Interviewer: The target is a bacterial GDP-mannose pyrophosphatase: MKQENEKEILYRGNYLQLVKKQNWEWVERVNCSGVVMMLGMTAERKVILVEQYRVSLGKNVIEFPAGLVGDQDKAENLETAARREFLEETGYTAERWTLLMDGPPSAGMSSETVSIFLAEALKKVGAGGGDESEKITVHEVELSQVEEWLWTRRREGTAVDPKVYSGLYFLLAAKEPAPA

The starting design is a minibinder of 94 residues: NKYENLLDQIEDIARYFKRKYKKASKDTKKFIDDFLDIVKEFVKENNPDIEELKEKMEEKYDEYGTDDEDAREDALLLMEFLLEAKEKNKKDEQ

The predicted pose of the binder on its target:
């Protein structure tokens, strides 16, 4: 007799598994310890966003840079993963890293939490774009224009991850410009 | 001190380049490996010459018959970063 209090794996793929506990089903990642998302802005006040094709949606999606923790090194901590993923995806390093929060991106569907980092004092050291298996476009968008830019991209059929607006809230709330 | 911090950054950047170009052509990988070795030596120099670094990069790019625009752009961006880092260090020493 199975225990209702024990988590049951209903299906295990290479990257995701479907689990059940007490009549509740959800998705978990396999072989990683977390997810990081990185908010960066250049000295010119350009927000760093990425765009990639998401097979599950059948379209390109605009997101903040993000990645898995511990998928290549199980001892990797959150900040190390954030630095690595930011550099790989965008070509930027940053001198200061601050963990702003962590929380569930989709609590009704997954037990995943995302840790959100602020990256400051950005320096471009490469073009980014991910590895050969990742086709990541890097966008550097003026903060003052980013809302109109996102609206235009959505009208053109590009999806925008709602966490982009959450990240923009953090960028705007943390540093309000002085009146001109 | 400041040079140690820059060397640490270069090691992170080297790992990024090697991962990005892991499945690239043999010529691109040779270019990347040699360029990164040249960069590491450049960072250790007390009176570096960025034009000499650029010439060495172009020579290696041509030597292997490299035809990879992404690799060339990455190398150029790293050299711009290095120039800015070296100039900042000189100002701080004055």
């Amino acid at each position: 007799m199975k225990q209702e209090n024990e988590k049951e794996i209903l299906y295990r793929g290479n990257y995701l598994q479907l689990v059940k506990k007490q009549n509740w089903e959800w998705v978990e990642r396999v072989n990683c310890s977390g997810v990081v998302m990185m908010l960066g802005m250049t000295a010119e006040r350009k927000v760093i966003l990425v765009e990639q094709y998401r097979v599950s949606l059948g379209k390109n999606v605009i997101e903040f840079p993000a990645g898995l923790v511990g998928d290549q090194d199980k001892a990797e901590n959150l900040e190390t993963a954030a630095r690595r993923e930011f550099l790989e995806e965008t070509g930027y390093t940053a001198e200061r890293w601050t963990l702003l929060m962590d929380g569930p991106p989709s609590a009704g569907m997954s037990s995943e939490t995302v840790s959100i980092f602020l990256a400051e004092a950005l320096k471009k050291v490469g073009a980014g774009g991910g590895d050969e298996s990742e086709k990541i476009t890097v966008h550097e968008v003026e903060l003052s224009q980013v809302e109109e830019w996102l609206w235009t991209r959505r009208r053109e059929g590009t999806a925008v991850d709602p966490k982009v607006y959450s990240g923009l809230y953090f960028l705007l709330a943390a540093k309000e410009p002085a009146p001109a | 001190n400041k040079y140690e911090n820059l060397l640490d950054q270069i090691e992170d950047i080297a790992r990024y380049f090697k991962r990005k170009y892991k499945k690239a052509s043999k010529d691109t990988k040779k270019f990347i490996d040699d360029f990164l070795d040249i960069v590491k030596e450049f960072v250790k120099e007390n009176n570096p010459d960025i034009e000499e670094l650029k010439e060495k990069m172009e020579e290696k790019y041509d030597e292997y018959g490299t035809d990879d625009e992404d690799a060339r752009e990455d190398a150029l961006l790293l050299m711009e970063f290095l120039l800015e880092a070296k100039e900042k260090n000189k100002k701080d020493e004055q």

What is the site like?

Designer: On the target, it takes in helix residues R83, L87 and E88, strand residues T93 to R96, K123 and K124, and loop residues Q72, V125 to G128, D131 and E132. The starting binder has no reliable predicted position on the target. Every structure and change in binding here is computed, not measured.

Interviewer: The first round makes the binder replacements L6→I + E84→D. What happens?

Designer: The pair is predicted to be harmless, but brings no gain, so the start remains the working design. Isoleucine moves a branch closer to the backbone in helix 1, and aspartate shortens an acid in helix 4. Neither version has a dependable pose from which to read contacts.

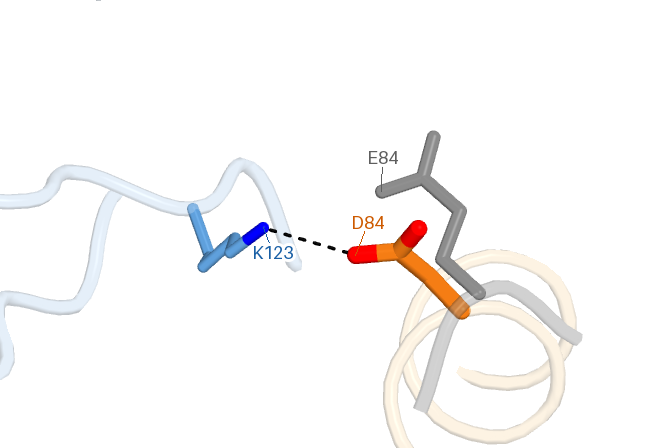
Binder E84→D is shown with target K123, with the old side chain gray, the new one orange and the target residue blue. These views use one predicted model apiece and draw its polar contacts as dashes; only those that persist from model to model count as bonds in the text.

Interviewer: What about D12→V + K20→R?

Designer: That design is less likely to bind, by the model. Helix 1 loses an acid and trades one positive side chain for another. With no settled pose, the cause is unclear, and either replacement could be responsible.

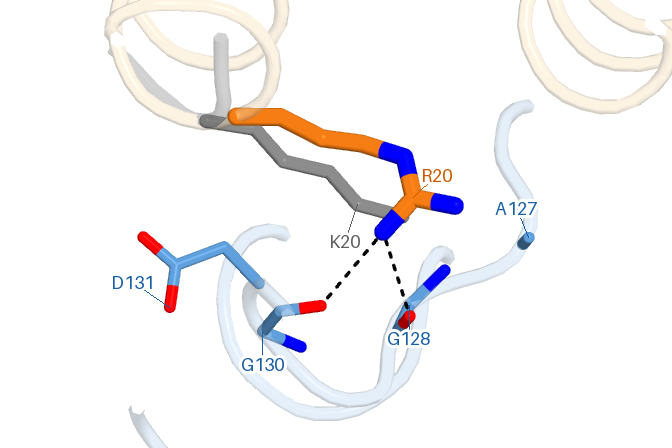
Binder K20→R appears with target A127, G128, G130 and D131.

Interviewer: And R19→H + L77→E?

Designer: Together they are predicted to diminish binding. A long positive side chain in helix 1 becomes a mostly neutral ring, while a hydrophobic one in helix 4 becomes an acid. There are no trustworthy contacts to separate their effects.

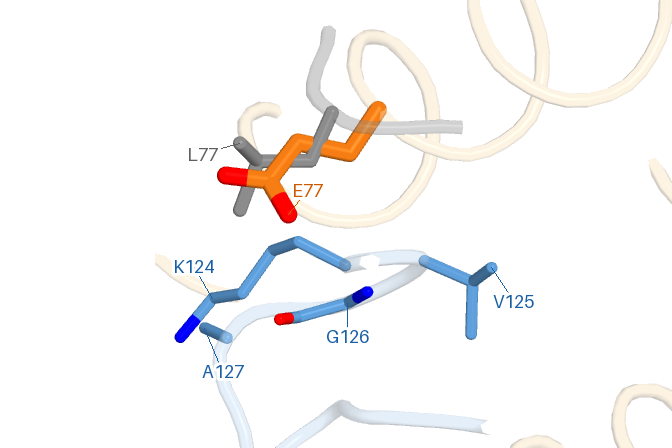
Binder L77→E is drawn with target K124 to A127.

Interviewer: How does L77→M do alone?

Designer: It is predicted to be harmful. Methionine keeps this helix 4 position hydrophobic, but is unbranched and more flexible. Leucine's shape may matter, though no reliable interface supports that inference.

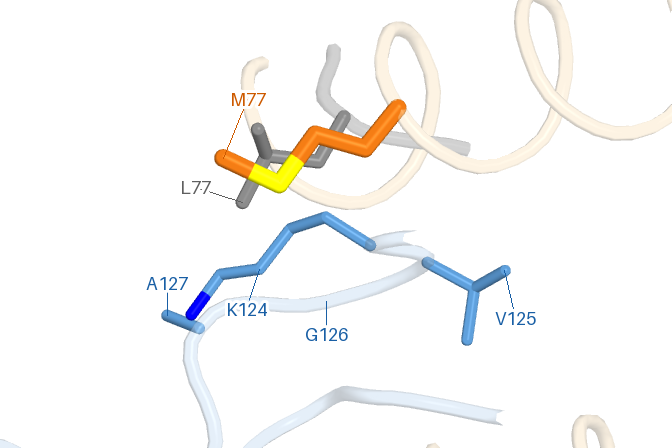
Binder L77→M is shown with target K124 to A127.

Interviewer: What comes of D12→K + F81→W?

Designer: By the model, the binder becomes less likely to bind. A charge reverses in helix 1 and an aromatic side chain grows in helix 4. The placement stays uncertain, and neither change can be singled out.

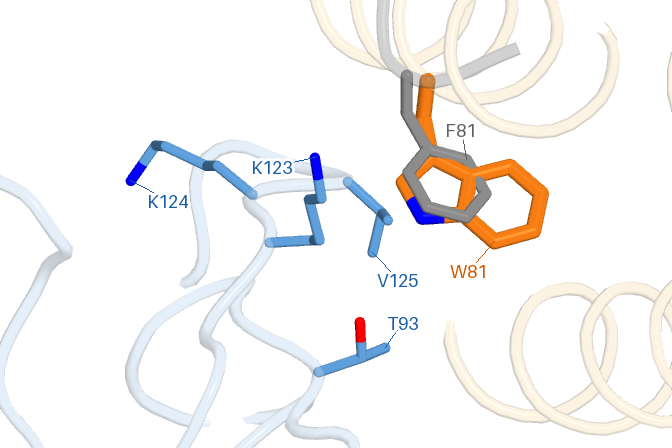
Binder F81→W appears with target T93, K123, K124 and V125.

Interviewer: Next is Y16→K.

Designer: This replacement is predicted to diminish binding. It exchanges an aromatic ring in helix 1 for a flexible, charged chain. Losing the ring's flat surface may be the cost, but there is no firm pose to check.

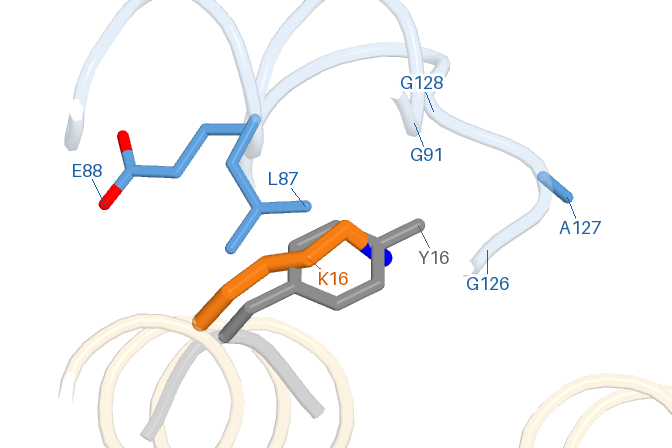
Binder Y16→K is drawn with target L87, E88, G91 and G126 to G128.

Interviewer: What does L77→W do?

Designer: It is predicted to be harmful, with the pose still unresolved. Tryptophan is much bulkier than leucine. Taken with methionine, it suggests that hydrophobic character alone is not enough at this position.

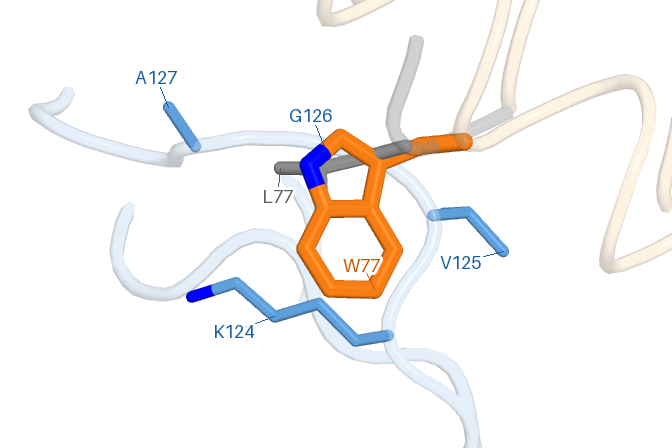
Binder L77→W appears with target K124 to A127.

Interviewer: And P48→D?

Designer: The result is less likely to bind, by the model. Proline restricts the backbone of a binder loop, so aspartate might loosen it. No contacts explain the outcome.

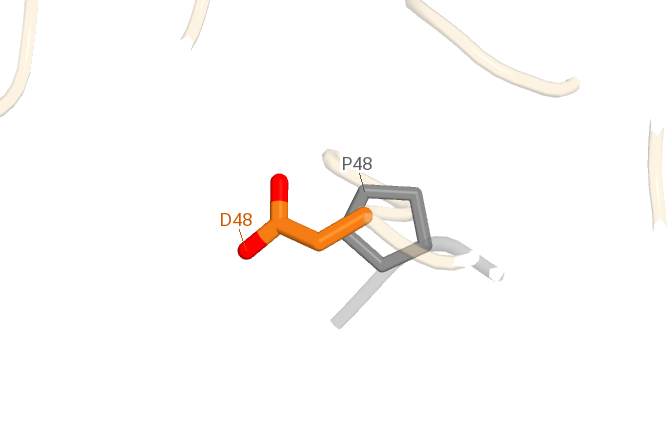
Binder P48→D is shown with no target residue near enough to draw.

Interviewer: How about F17→A + L77→Q?

Designer: The combination is predicted to diminish binding. Helix 1 loses a large ring, and position 77 in helix 4 turns polar. Either loss of hydrophobic surface could matter, for the fold or for an interface that remains undefined.

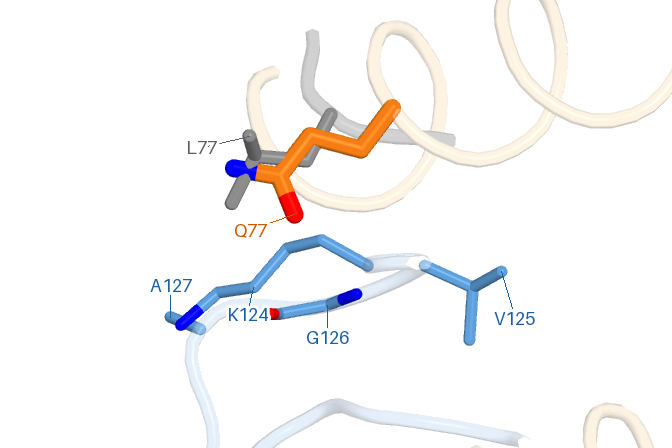
Binder L77→Q is drawn with target K124 to A127.

Interviewer: What happens with K23→E?

Designer: Reversing this charge in a binder loop is predicted to be harmful. An electrostatic cause is plausible, though neither version is placed well enough to show one. The working design is still the starting sequence.

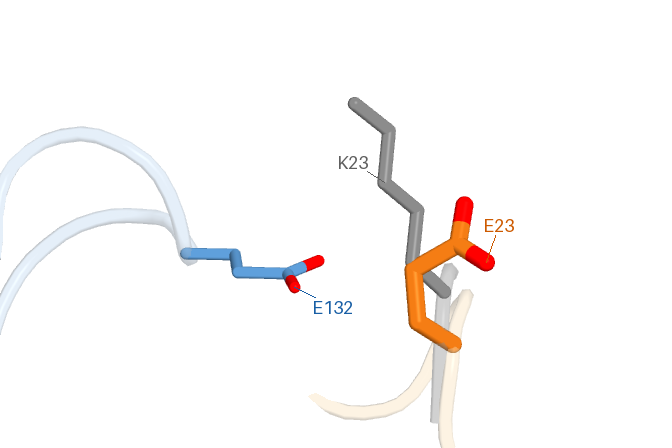
Binder K23→E appears with target E132.

Interviewer: What about A85→I + K88→E?

Designer: This pair is predicted to boost binding, and both replacements enter the working design. The binder now has a credible pose. In its helix 4, I85 rests against target K123, and the new E88 forms a salt bridge with the same lysine.

A lysine offers a hydrocarbon stem as well as a charged tip, so a larger hydrophobic residue and an acid plausibly suit it better than alanine and another lysine. Binder E88 also lies near target E95, a possible repulsion. The round does not show which replacement contributes more.

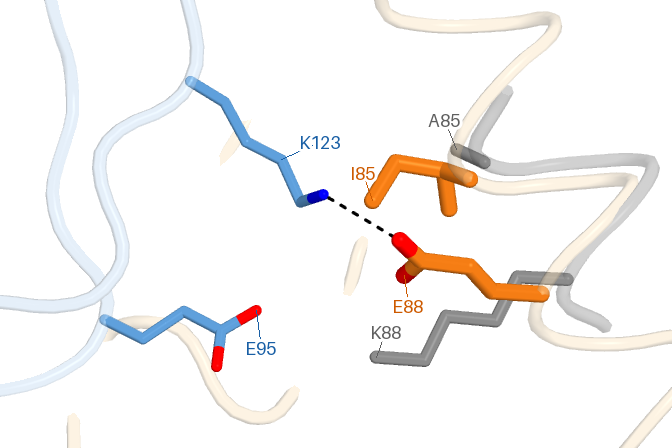
Binder A85→I + K88→E is shown with target E95 and K123.

Interviewer: From there, how does Y3→S + K23→Y fare?

Designer: It is predicted to be harmless, with no advantage, and is not kept. Position 3 in helix 1 makes no lasting target contact either way, and tyrosine at 23 gives up the lysine's faint touch on target E132.

Elsewhere, binder Q9 gains a hydrogen bond and packing with target T93, and binder D12 a salt bridge with target R83. Binder Y16, L77 and K20 lose contacts with target G126, A127 and G128, respectively. These shifts may cancel out.

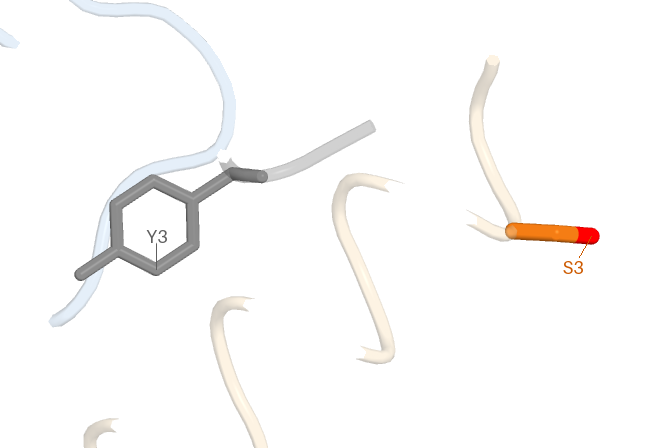
Binder Y3→S is shown with the old binder laid onto the new pose and no target residue near enough to draw.

Interviewer: And I13→V?

Designer: The binder is about as likely to bind as before, by the model, so I13 stays. Both side chains reach from helix 1 to target V125, suggesting that the smaller one suffices. Binder N5 and Q9 gain hydrogen bonds to the backbone of target E95 and to target T93, respectively, while the same contacts with the target's G126 to G128 loop drop away.

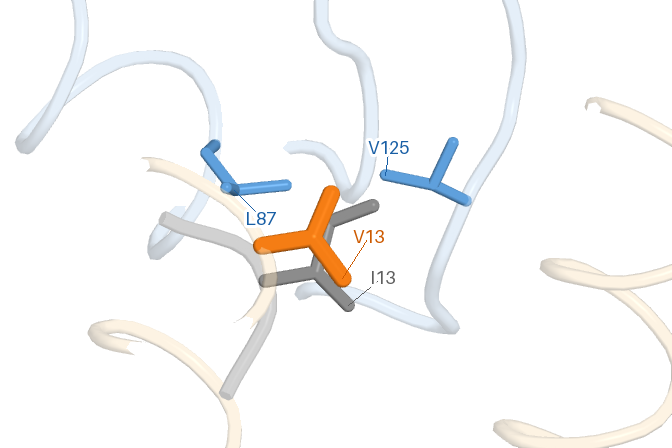
Binder I13→V is drawn with target L87 and V125.

Interviewer: What comes of Y16→W?

Designer: It is predicted to diminish binding sharply. In the working design, the tyrosine lies against target L87, E88 and G126 and hydrogen bonds to the backbone of target G128. With tryptophan, the binder no longer has a dependable pose. Since lysine also fares poorly here, the site may favor tyrosine's particular ring size and hydroxyl group. Y16 stays.

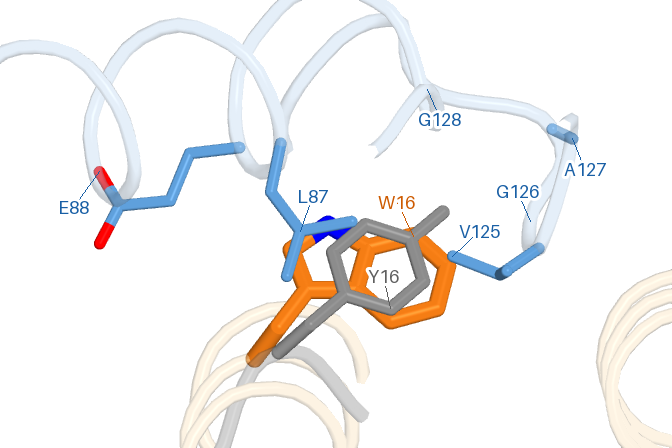
Binder Y16→W appears with target L87, E88 and V125 to G128.

Interviewer: Next is D8→I.

Designer: That is predicted to be helpful, and it joins the working design. The aspartate in helix 1 has no consistent partner, whereas isoleucine leans on target R83, probably using the arginine's hydrocarbon portion.

The surroundings shift too. Binder D12 gains a salt bridge with target R83, Q9 a hydrogen bond to target T93, and L77 contact with target V125. Binder Y16 leaves target G126, and binder K20 and D74 lose hydrogen bonds to that loop's backbone. The benefit may reflect this rearrangement as well as the new packing.

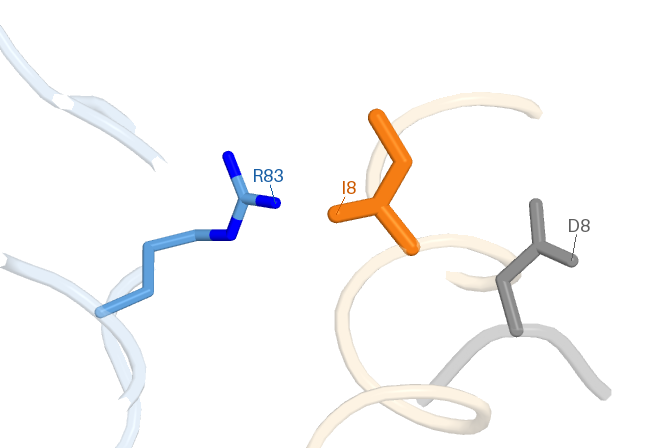
Binder D8→I is shown with target R83.

Interviewer: How does F81→D + E84→R do?

Designer: That design is far less likely to bind, by the model, and is set aside. Beforehand, F81 in helix 4 nestles among target T93, K123 and V125, and binder E84 also lies against that lysine. Afterward, no reliable pose remains. Aspartate would put a charge where a ring fits, and arginine would bring positive charge toward target K123. Either could do the damage.

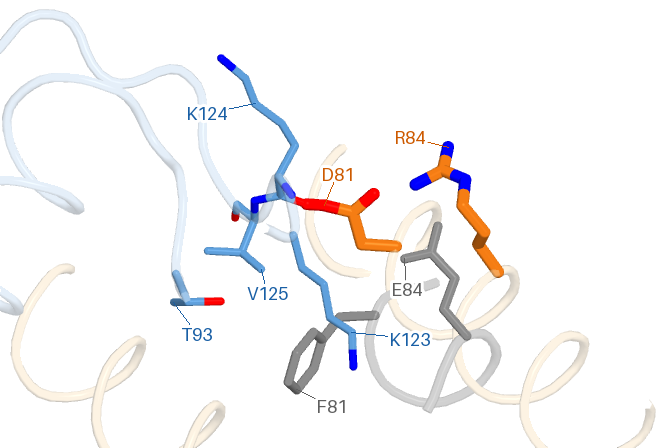
Binder F81→D + E84→R is drawn with target T93, K123, K124 and V125.

Interviewer: And K2→R + N5→R?

Designer: These are predicted to boost binding, and both are kept. Near the start of helix 1, K2 only grazes target E95, while N5 sits against it without a charge. Each arginine now lies against E95 and forms a salt bridge with it. Long, positive side chains seem to suit this acid, though their separate contributions are unknown.

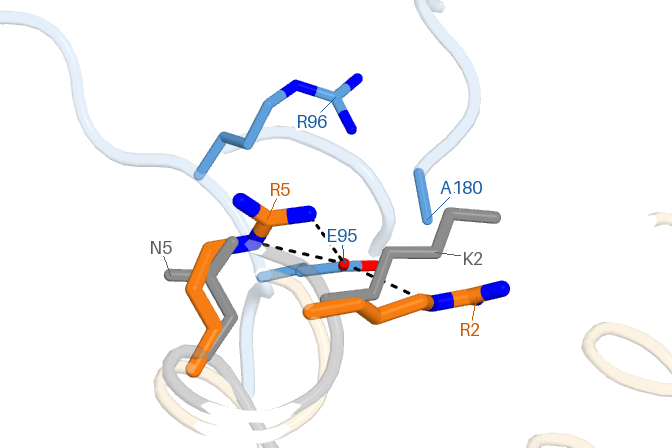
Binder K2→R + N5→R appears with target E95, R96 and A180.

Interviewer: Which design is best overall?

Designer: The one carrying K2→R + N5→R + D8→I + A85→I + K88→E. It has a confidently predicted interface and is far more likely to bind than the start, by the model.

Its sequence is: NRYERLLIQIEDIARYFKRKYKKASKDTKKFIDDFLDIVKEFVKENNPDIEELKEKMEEKYDEYGTDDEDAREDALLLMEFLLEIKEENKKDEQ

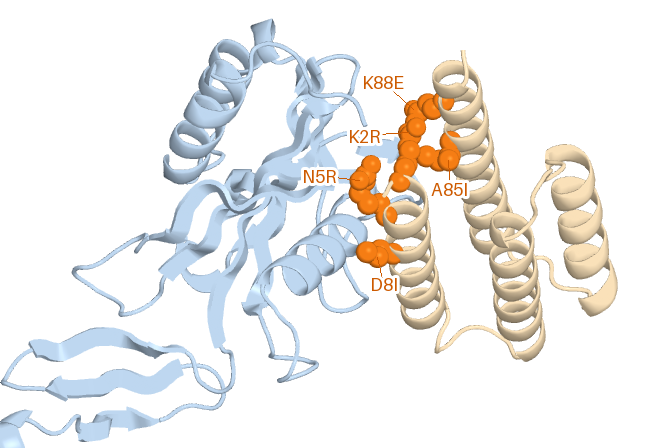
The whole final complex shows the target in pale blue, the binder in pale orange and the side chains that differ from the start as orange spheres.

Interviewer: So what does this target want from a binder?

Designer: The predictions favor hydrophobic contacts around target V125 and L87, bordered by complementary charges. On binder helix 1, that means arginines at 2 and 5 for target E95, a hydrogen-bonding Q9 for target T93, and hydrophobic I8 with acidic D12 for target R83. Position 13 accepts isoleucine or valine against target V125, and tyrosine at 16 covers target L87 and E88. In the final model, binder R19 engages target Q72 and E88, and loop residue K23 pairs with target E132, which may explain why an acid at 23 fares poorly.

On binder helix 4, they favor leucine at 77 against target V125 and G126, and phenylalanine at 81 among target T93, K123 and V125. Binder E84, I85 and E88 surround target K123 with packing and negative charge. Some like charges remain close, binder R15 to target R83 and binder E88 to target E95, and their cost is untested.

The predictions argue against lysine or tryptophan at 16, methionine or tryptophan at 77, glutamate at 23 and aspartate at 48. They also disfavor losing the acid at 12, making 77 polar, and especially combining aspartate at 81 with arginine at 84, though that evidence comes only from paired replacements.